A nanobody against a bacterial sulfotransferase family protein

The starting design was a 115-residue nanobody (VHH) that sat against a patch of helices, strands and loops on a bacterial sulfotransferase family protein, touching it with all three CDRs and a little framework. The structures and outcomes described here are all computational predictions, and none has been measured experimentally. Residues are numbered sequentially along each chain, without an antibody numbering scheme.

Target sequence: MISLQKHFLFVHIPKTAGNSIQTALRDYSEDQLVALRKEQDGIERFGLRNPKYNIKKHSTLAEYRDALENEQFRSLYKFSCVRNPWDRMVSYYFTPTQSPETWDRKKFRKMISKIVSVADYLRLDQDDEDPFTNVDYIMRFENLAEDFRTVCGKVGISAATLPRYNRSNREHYSKYYDDELRELVRTQFAAEIERFGYTFEER

Starting nanobody: EVQLVESGGGLVQTGDSLRLSCAASGSDVSRYYMAWFRQAPGKQRELVARVPGYGSAYYADFAKVRFTISRDTAKQTVYLQMSSLRPEDTAVYYCAVDRDNLFYWGQGTQVTVSS

Modelled complex:
Amino acid sequence: MISLQKHFLFVHIPKTAGNSIQTALRDYSEDQLVALRKEQDGIERFGLRNPKYNIKKHSTLAEYRDALENEQFRSLYKFSCVRNPWDRMVSYYFTPTQSPETWDRKKFRKMISKIVSVADYLRLDQDDEDPFTNVDYIMRFENLAEDFRTVCGKVGISAATLPRYNRSNREHYSKYYDDELRELVRTQFAAEIERFGYTFEER
Amino acid sequence: EVQLVESGGGLVQTGDSLRLSCAASGSDVSRYYMAWFRQAPGKQRELVARVPGYGSAYYADFAKVRFTISRDTAKQTVYLQMSSLRPEDTAVYYCAVDRDNLFYWGQGTQVTVSS
């Protein structure tokens, strides 16, 4: 999400509350929230178009760099959002467009191997030791209301109320893991786990 | 670890100019956003301007015409040039640096604009 008016860039990483964030900030952005498919309402489930830049809803930071002029990319205030990766993978599996009514461990395991990490979304160079320093602020899904107020203050926006889109009746994310799956996620998303102090929480 | 010291505040008259300075020490801040905020009595702290390590600045609407933020990276210093000052600009002005998901604040410098 690009705002030339408020001079910011939001990197929307899937399943980290980015739809709520983009909806709350839409009036400050030149991006267009669109229904790209029949099942999308353009408010809670949307695609993204920008009239000037070749970007998409889940563009990586490197994709934004390539789409923008160097001066503009350097000048935009950049932020993103992270989520507990064990929780994020369960949220990803139960995405409405993928909406399996039944749990399938093989499908879940295969999905995990395909999901791009937060670190890789924010990577600019192949040898970046700490990709999280490529943005100016990182919100946490687990503290979203306070972190959103903080980033709004930093970019010069009066705090807006985030819309609530999460209406899941799923079990706690820990119920979907065995020891192998837990370790697979820990290994694959180790960078954000370590940086943000995430732990696997049994319930 | 990062320390910020503002200077250049004071009492001035309507229409005057004033230059605020903020020196950073303790760490290299050259790659990070630096900003000026202000807080009038009984009001919330509000963004005045921010500038990246390299690139163009952003200004709040009230500051666009009358204020200029700049930085000297070699001196680890950010400036706020204020012109055509008005009584409504009376506030404590705070320097900030945005580093590693943390916002470091200076102690502030008082600007008072008399009628």
């Amino acid at each position: 999400m690009i705002s030339l008016q408020k001079h910011f860039l939001f990197v929307h990483i899937p399943k980290t509350a980015g739809n709520s964030i983009q909806t709350a900030l839409r009036d400050y952005s030149e991006d267009q929230l669109v229904a790209l498919r029949k099942e999308q309402d353009g408010i809670e489930r949307f695609g993204l178009r920008n009239p000037k830049y070749n970007i998409k809803k889940h563009s990586t930071l490197a994709e934004y760099r390539d789409a923008l002029e160097n001066e503009q990319f350097r000048s935009l205030y950049k932020f993103s959002c992270v989520r507990n990766p064990w929780d994020r993978m369960v949220s990803y599996y139960f995405t409405p467009t993928q909406s399996p009514e039944t749990w399938d461990r093989k499908k879940f395991r295969k999905m995990i191997s395909k999901i791009v990490s937060v670190a890789d979304y924010l990577r600019l160079d192949q040898d970046d030791e700490d990709p999280f320093t490529n943005v100016d602020y990182i919100m946490r899904f687990e503290n979203l209301a306070e972190d959103f107020r903080t980033v709004c203050g930093k970019v010069g926006i009066s705090a807006a109320t985030l819309p609530r889109y999460n209406r899941s009746n799923r079990e706690h994310y820990s119920k979907y893991y065995d020891d192998e799956l837990r370790e697979l996620v820990r290994t694959q998303f180790a960078a954000e786990i370590e940086r943000f102090g995430y732990t696997f929480e049994e319930r | 670890e990062v320390q910020l010291v503002e200077s250049g505040g004071g009492l001035v008259q309507t229409g005057d100019s004033l230059r605020l300075s903020c020196a950073a020490s303790g760490s290299d801040v050259s790659r990070y956003y630096m900003a000026w905020f202000r807080q009038a009595p009984g009001k919330q702290r509000e963004l005045v301007a921010r500038v990246p390590g390299y690139g163009s600045a952003y200004y709040a609407d009230f500051a666009k015409v009358r204020f200029t933020i700049s930085r000297d990276t070699a001196k680890q210093t950010v400036y706020l040039q204020m012109s055509s000052l008005r009584p409504e600009d009376t506030a404590v002005y705070y320097c900030a640096v945005d580093r590693d998901n943390l916002f470091y604040w200076g102690q502030g410098t008082q600007v008072t604009v008399s009628s």

In CDR1, the binder's Tyr33 lay against target Tyr77 and Asp136. In CDR2, Arg50 hydrogen-bonded to the target backbone at Lys6, His7, Lys154 and Val155, while Ser56 met target Glu71 and Ser75, and Tyr58 covered Lys6 and His7. In CDR3, Asp98 formed a salt bridge with target Lys154, Asn101 rested on Tyr137 and Ile138, and Phe103 leaned on Lys154. The framework's Leu47 touched target Gly156. Each mutant was made from the best design so far and compared with it.

R31F + G55H ranked far worse than the starting design. The binder's Arg31, in CDR1, had only grazed target Thr133, and Gly55, in CDR2, had been just within reach of Glu71 and Ser75. The mutant could not be placed reliably on the target, so its contacts are unknown. Glycine allows tight turns that histidine may resist, and phenylalanine replaces a flexible charge with a hydrophobic ring, so either swap could have been responsible.

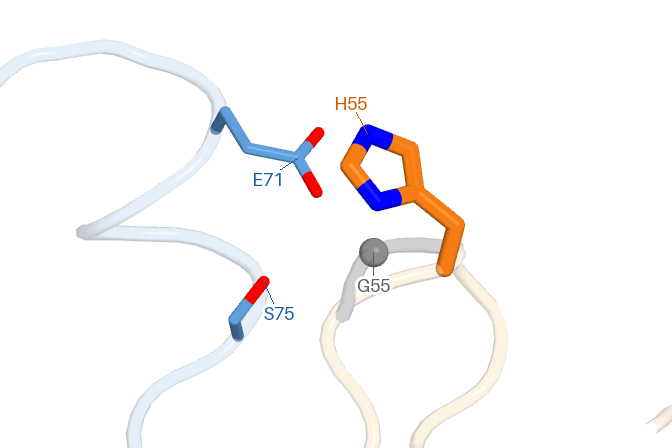
G55H laid onto the earlier design's pose near target Glu71 and Ser75, with the old side chain gray, the new one orange and target residues blue. Dashes in these pictures mark polar contacts in a single prediction; some don't hold up in repeat predictions, and the text doesn't count them.

Y58P was expected to be a much weaker binder. The ring of Tyr58 in CDR2 had covered target Lys6 and His7, and with proline there the model found no dependable binding position. Proline offers much less surface and lacks a backbone NH, so it probably both removed that cover and disturbed the end of CDR2.

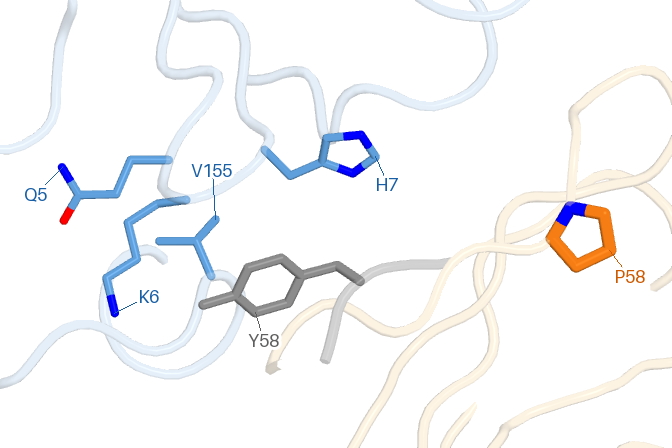
Y58P laid onto the earlier design's pose, with target Gln5, Lys6, His7 and Val155.

N101W also ranked far worse. Asn101 in CDR3 had nestled against target Tyr137 and Ile138 and hydrogen-bonded to the backbone of Ile138. The mutant's placement was uncertain. A compact amide suits the exposed edge of a strand, whereas tryptophan was plausibly too bulky to make the same approach.

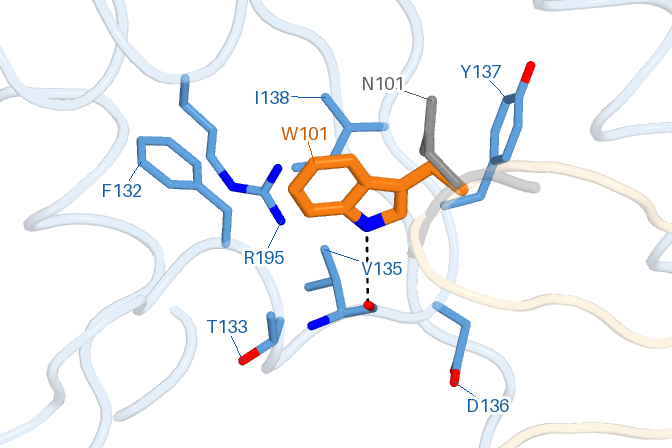
N101W among target Phe132, Thr133, Val135, Asp136, Tyr137, Ile138 and Arg195.

With S56L + A57E, the ranking was again far worse. Ser56 in CDR2 had hydrogen-bonded to target Glu71, and its backbone had bonded to both Glu71 and Ser75, while Ala57 had made no lasting contact. No trustworthy complex emerged. Leucine cannot offer a side-chain hydrogen bond, and the new glutamate may have brought negative charge too near target Glu71, but the two effects could not be separated.

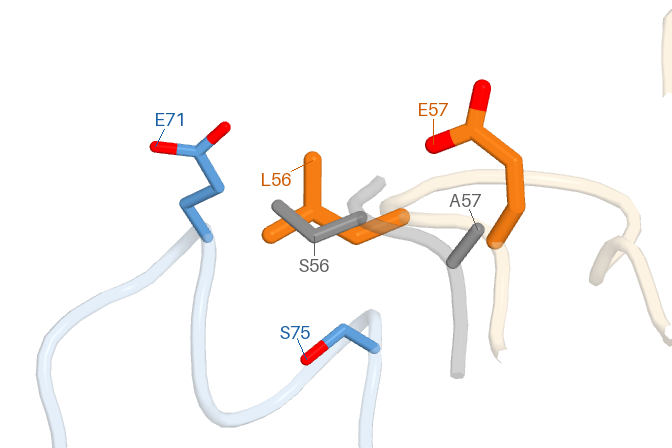
S56L + A57E beside target Glu71 and Ser75.

Y54K + L102E ranked better and became the best design so far. In CDR2, Lys54 brushed target Arg74 just as lightly as Tyr54 had. In CDR3, Leu102 had skimmed target Lys154, and Glu102 had no consistent partner. These contacts do not explain the gain. Replacing two largely hydrophobic side chains with charged ones may have suited positions open to solvent, though neither swap was tried alone.

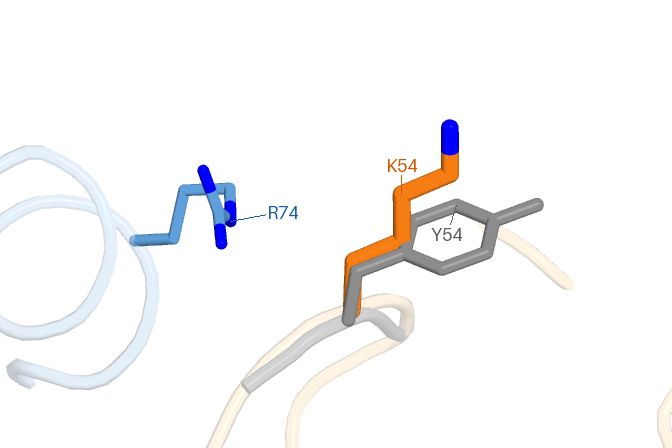
Y54K next to target Arg74.

P52L was expected to bind much more weakly than that design. Pro52 in CDR2 had made only light contact with target Arg74 and Ser75, yet the leucine mutant had no well-defined position on the target. The proline may have mattered mainly for shaping the loop, or a longer side chain may have lacked room beside the target helix.

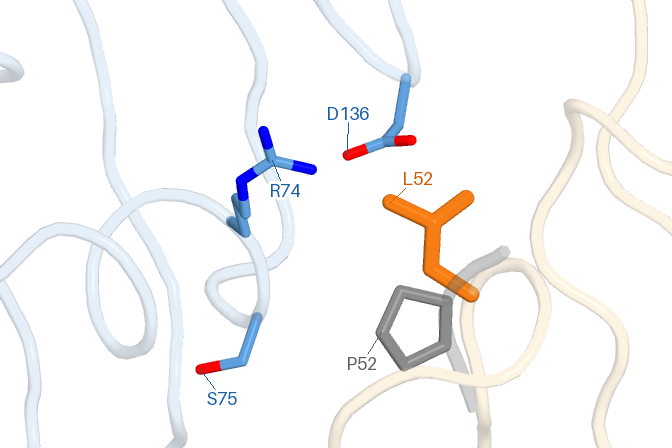
P52L near target Arg74, Ser75 and Asp136.

S56N + D98H ranked far worse, and no reliable complex was modeled. Ser56 had been bonded to target Glu71 and Ser75. Asp98 in CDR3 had fitted against target Tyr77 and Lys154, with a hydrogen bond to the first and a salt bridge to the second. Histidine cannot supply the negative charge for that bridge, which is a likely cause, although the larger asparagine at 56 may have contributed.

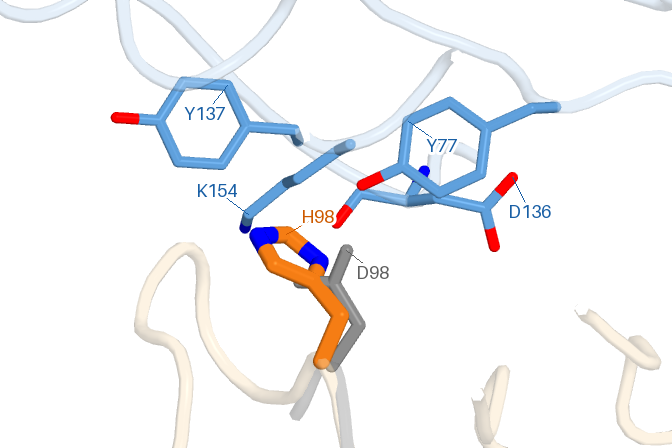
D98H laid onto the earlier design's pose, with target Tyr77, Asp136, Tyr137 and Lys154.

Y33F + D100S was expected to be a much stronger binder, and both swaps were carried forward. In CDR1, Phe33 gave up the tyrosine's hydrogen bonds to the target backbone at Ser75 and Tyr77, but kept its ring against Tyr77 and Asp136 and added contact with Leu76. In CDR3, Asp100 had hardly reached target Thr133 and Arg195, whereas Ser100 hydrogen-bonded to the backbone of Val135. The binder's Tyr58 also gained a hydrogen bond to target Lys6.

The hydroxyl at 33 was thus dispensable in this pairing. A small neutral serine may also approach backbone carbonyls more easily than aspartate, particularly near target Asp136, but the gain cannot be assigned to either swap.

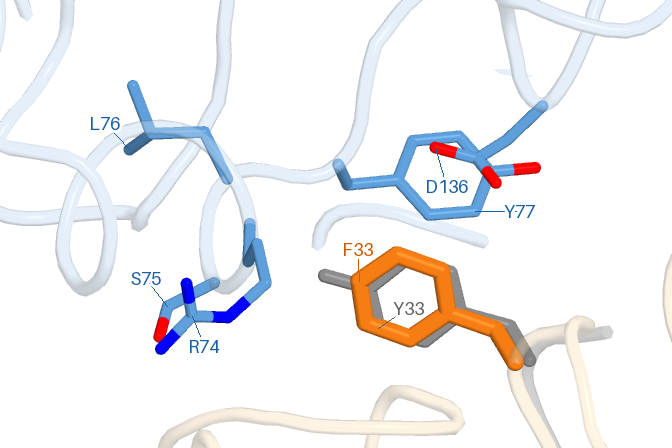
Y33F with target Arg74, Ser75, Leu76, Tyr77 and Asp136.

R50I ranked far worse than the new best design. Arg50 in CDR2 had lain against target Tyr77 and Val155 while bonding to the backbone of Lys6, His7, Lys154 and Val155. With isoleucine, the model could not settle on a binding position. Arginine's long reach and multiple donors probably let it tie together two separate stretches of the target, which a short hydrocarbon side chain cannot do.

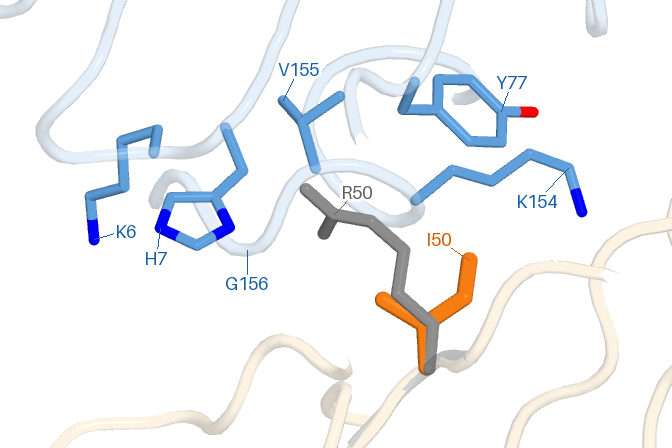
R50I laid onto the earlier design's pose, with target Lys6, His7, Tyr77, Lys154, Val155 and Gly156.

For D98E + N101V, the expectation was much weaker binding. Both swaps were in CDR3, where Asp98 had engaged target Tyr77 and Lys154 and Asn101 had met Tyr137 and Ile138. The resulting complex was too uncertain to read. Glutamate keeps the charge but may carry it too far out, and valine removes the amide that could bond to the target backbone.

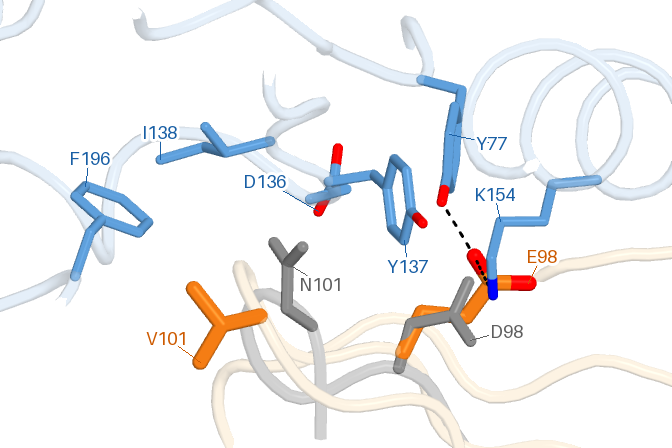
D98E + N101V with target Tyr77, Asp136, Tyr137, Ile138, Lys154 and Phe196.

F103H ranked better and was kept. Phe103 in CDR3 had touched target Tyr137, Thr150 and Lys154, while His103 retained only Tyr137. The neighboring contacts shifted as well. The binder's Arg99 came to rest on target Thr133, and Ser100 exchanged its earlier bond to Val135 for a backbone-to-backbone one and also bonded to the backbone of Phe132. Asn101 lost its hold on Tyr137 and Ile138. Since this swap was made alone, the gain belongs to it, perhaps because a smaller, more polar ring let CDR3 settle differently.

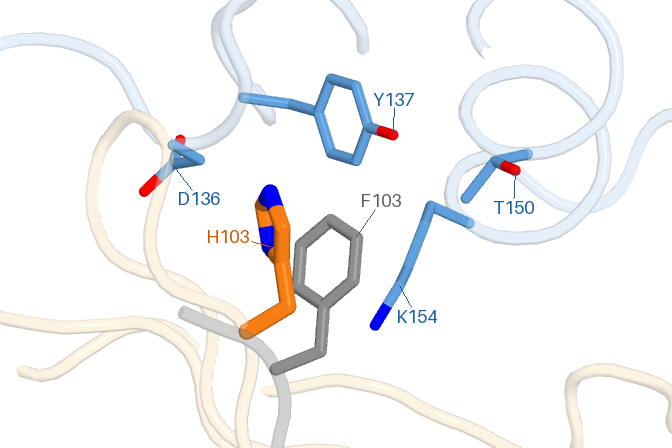
F103H beside target Asp136, Tyr137, Thr150 and Lys154.

R50W was expected to be a much weaker binder than the design carrying His103. Trp50 lay against target His7 and Tyr77 and kept a hydrogen bond to the backbone of Lys154, but lost the arginine's bonds to Lys6 and His7. Elsewhere, the binder's Pro52 gained contact with target Ser75, while Ser56 lost its bond to Glu71 and Arg99 left Thr133. A large ring with a single donor apparently could not replace the arginine's network.

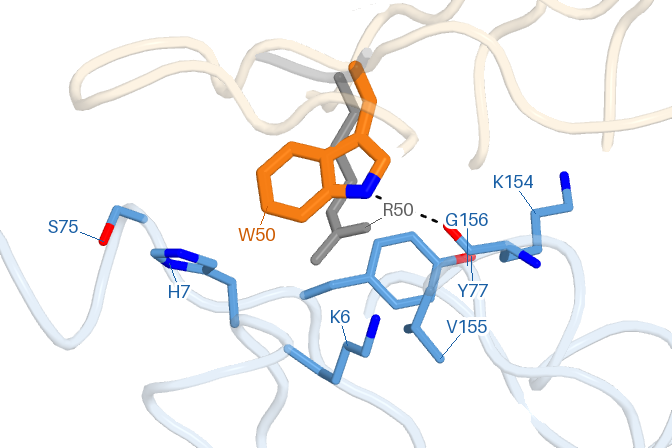
R50W among target Lys6, His7, Ser75, Tyr77, Lys154, Val155 and Gly156.

R50Q + S56T ranked far worse too. Gln50 only grazed target Tyr77 and Lys154, making none of the arginine's bonds to the target backbone. Thr56 preserved the serine's hydrogen bonds to Glu71 and Ser75 and added a backbone bond to Glu71. The contacts therefore point to position 50 as the likelier source of the loss.

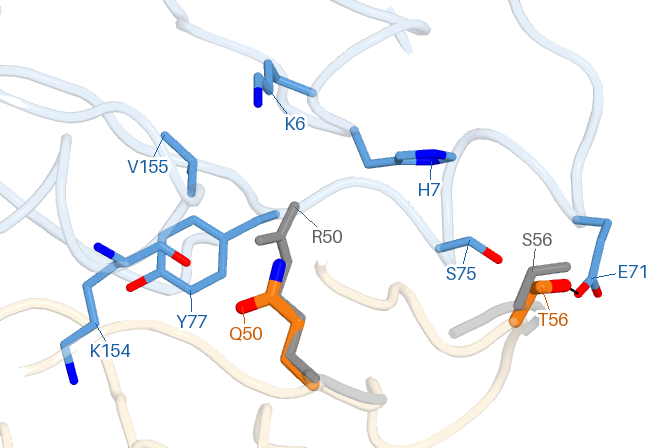
R50Q + S56T with target Lys6, His7, Glu71, Ser75, Tyr77, Lys154 and Val155.

R50N + S56R ranked about level with the best design so far and was not carried forward. Asn50, like glutamine, scarcely reached target Tyr77 and Lys154. Arg56, however, lay along target Glu71, formed a salt bridge with it and hydrogen-bonded to Gln72, while keeping the backbone bond to Ser75. Framework residues Phe37 and Leu47 gained contacts with target Gly153 and Val155, respectively, and the binder's Arg99 bonded to the backbone of Thr133. These additions may have offset the loss of Arg50, although S56R was never tried alone.

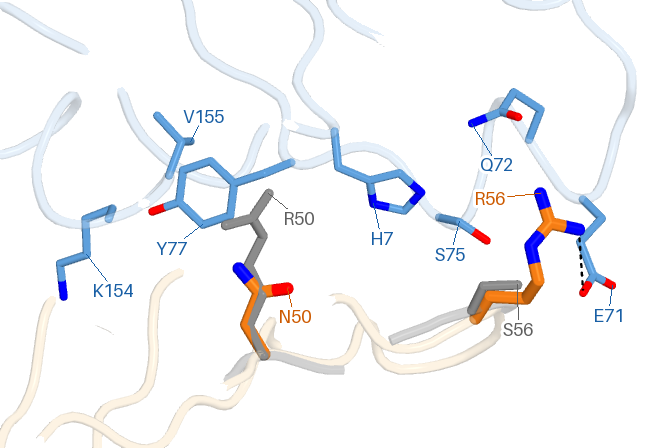
R50N + S56R with target His7, Glu71, Gln72, Ser75, Tyr77, Lys154 and Val155.

K54F + D98E was expected to bind much more weakly, and its position on the target was unresolved. Lys54 in CDR2 had by then been resting against target Arg74, and Asp98 had still held Tyr77 and Lys154. An aromatic ring at 54 had been compatible with the starting complex, and both mutants carrying Glu98 ranked far worse. That casts suspicion on the longer acid without proving it responsible.

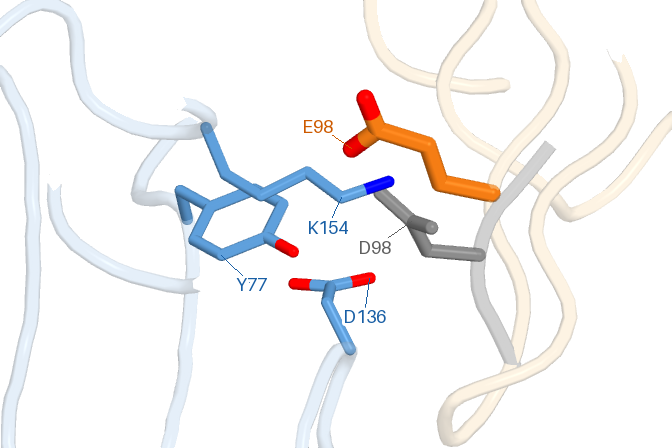
D98E near target Tyr77, Asp136 and Lys154.

The best design overall carried Y33F + Y54K + D100S + L102E + F103H. It ranked far better than the starting design, and its interface was predicted with confidence.

Final nanobody: EVQLVESGGGLVQTGDSLRLSCAASGSDVSRYFMAWFRQAPGKQRELVARVPGKGSAYYADFAKVRFTISRDTAKQTVYLQMSSLRPEDTAVYYCAVDRSNEHYWGQGTQVTVSS

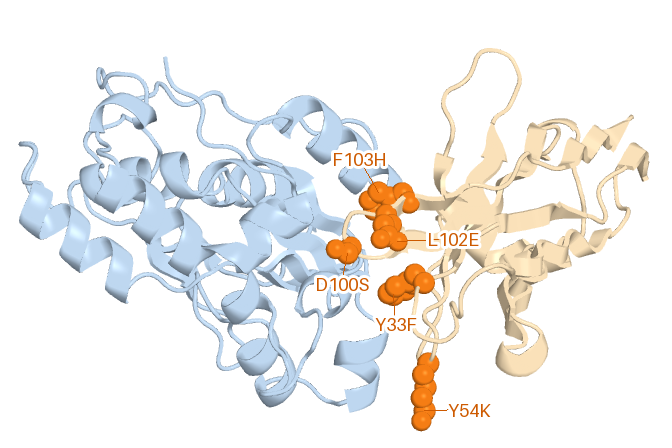
The whole final complex, with the target pale blue, the binder pale orange and side chains that differ from the start as orange spheres.

The predictions favored a binder that surrounds target Tyr77 with a phenylalanine at 33, an arginine at 50 and an aspartate at 98. Arg50 also bonded to the target backbone at Lys6, His7 and Lys154, and Asp98 paired with the charge of Lys154. The rest of CDR2 was best served by proline at 52, tyrosine at 58 over target Lys6 and His7, and a hydrogen-bond donor at 56 facing Glu71. CDR3 favored modest polar side chains. In the final model, Ser100 bonded to target Phe132, Val135, Asp136, Ile138 and Arg195, largely through backbone atoms, Asn101 met Arg195 and Phe196, and His103 rested on Tyr137. Lysine at 54 and glutamate at 102 were favored as a pair, for reasons the contacts left unclear.

The predictions disfavored leucine at 52, proline at 58, tryptophan at 101 and replacement of Arg50, which broke even only when asparagine there was accompanied by arginine at 56. Changing Asp98, putting leucine at 56 and adding rings at 31 and 55 also looked risky, though each of those swaps was seen only alongside another.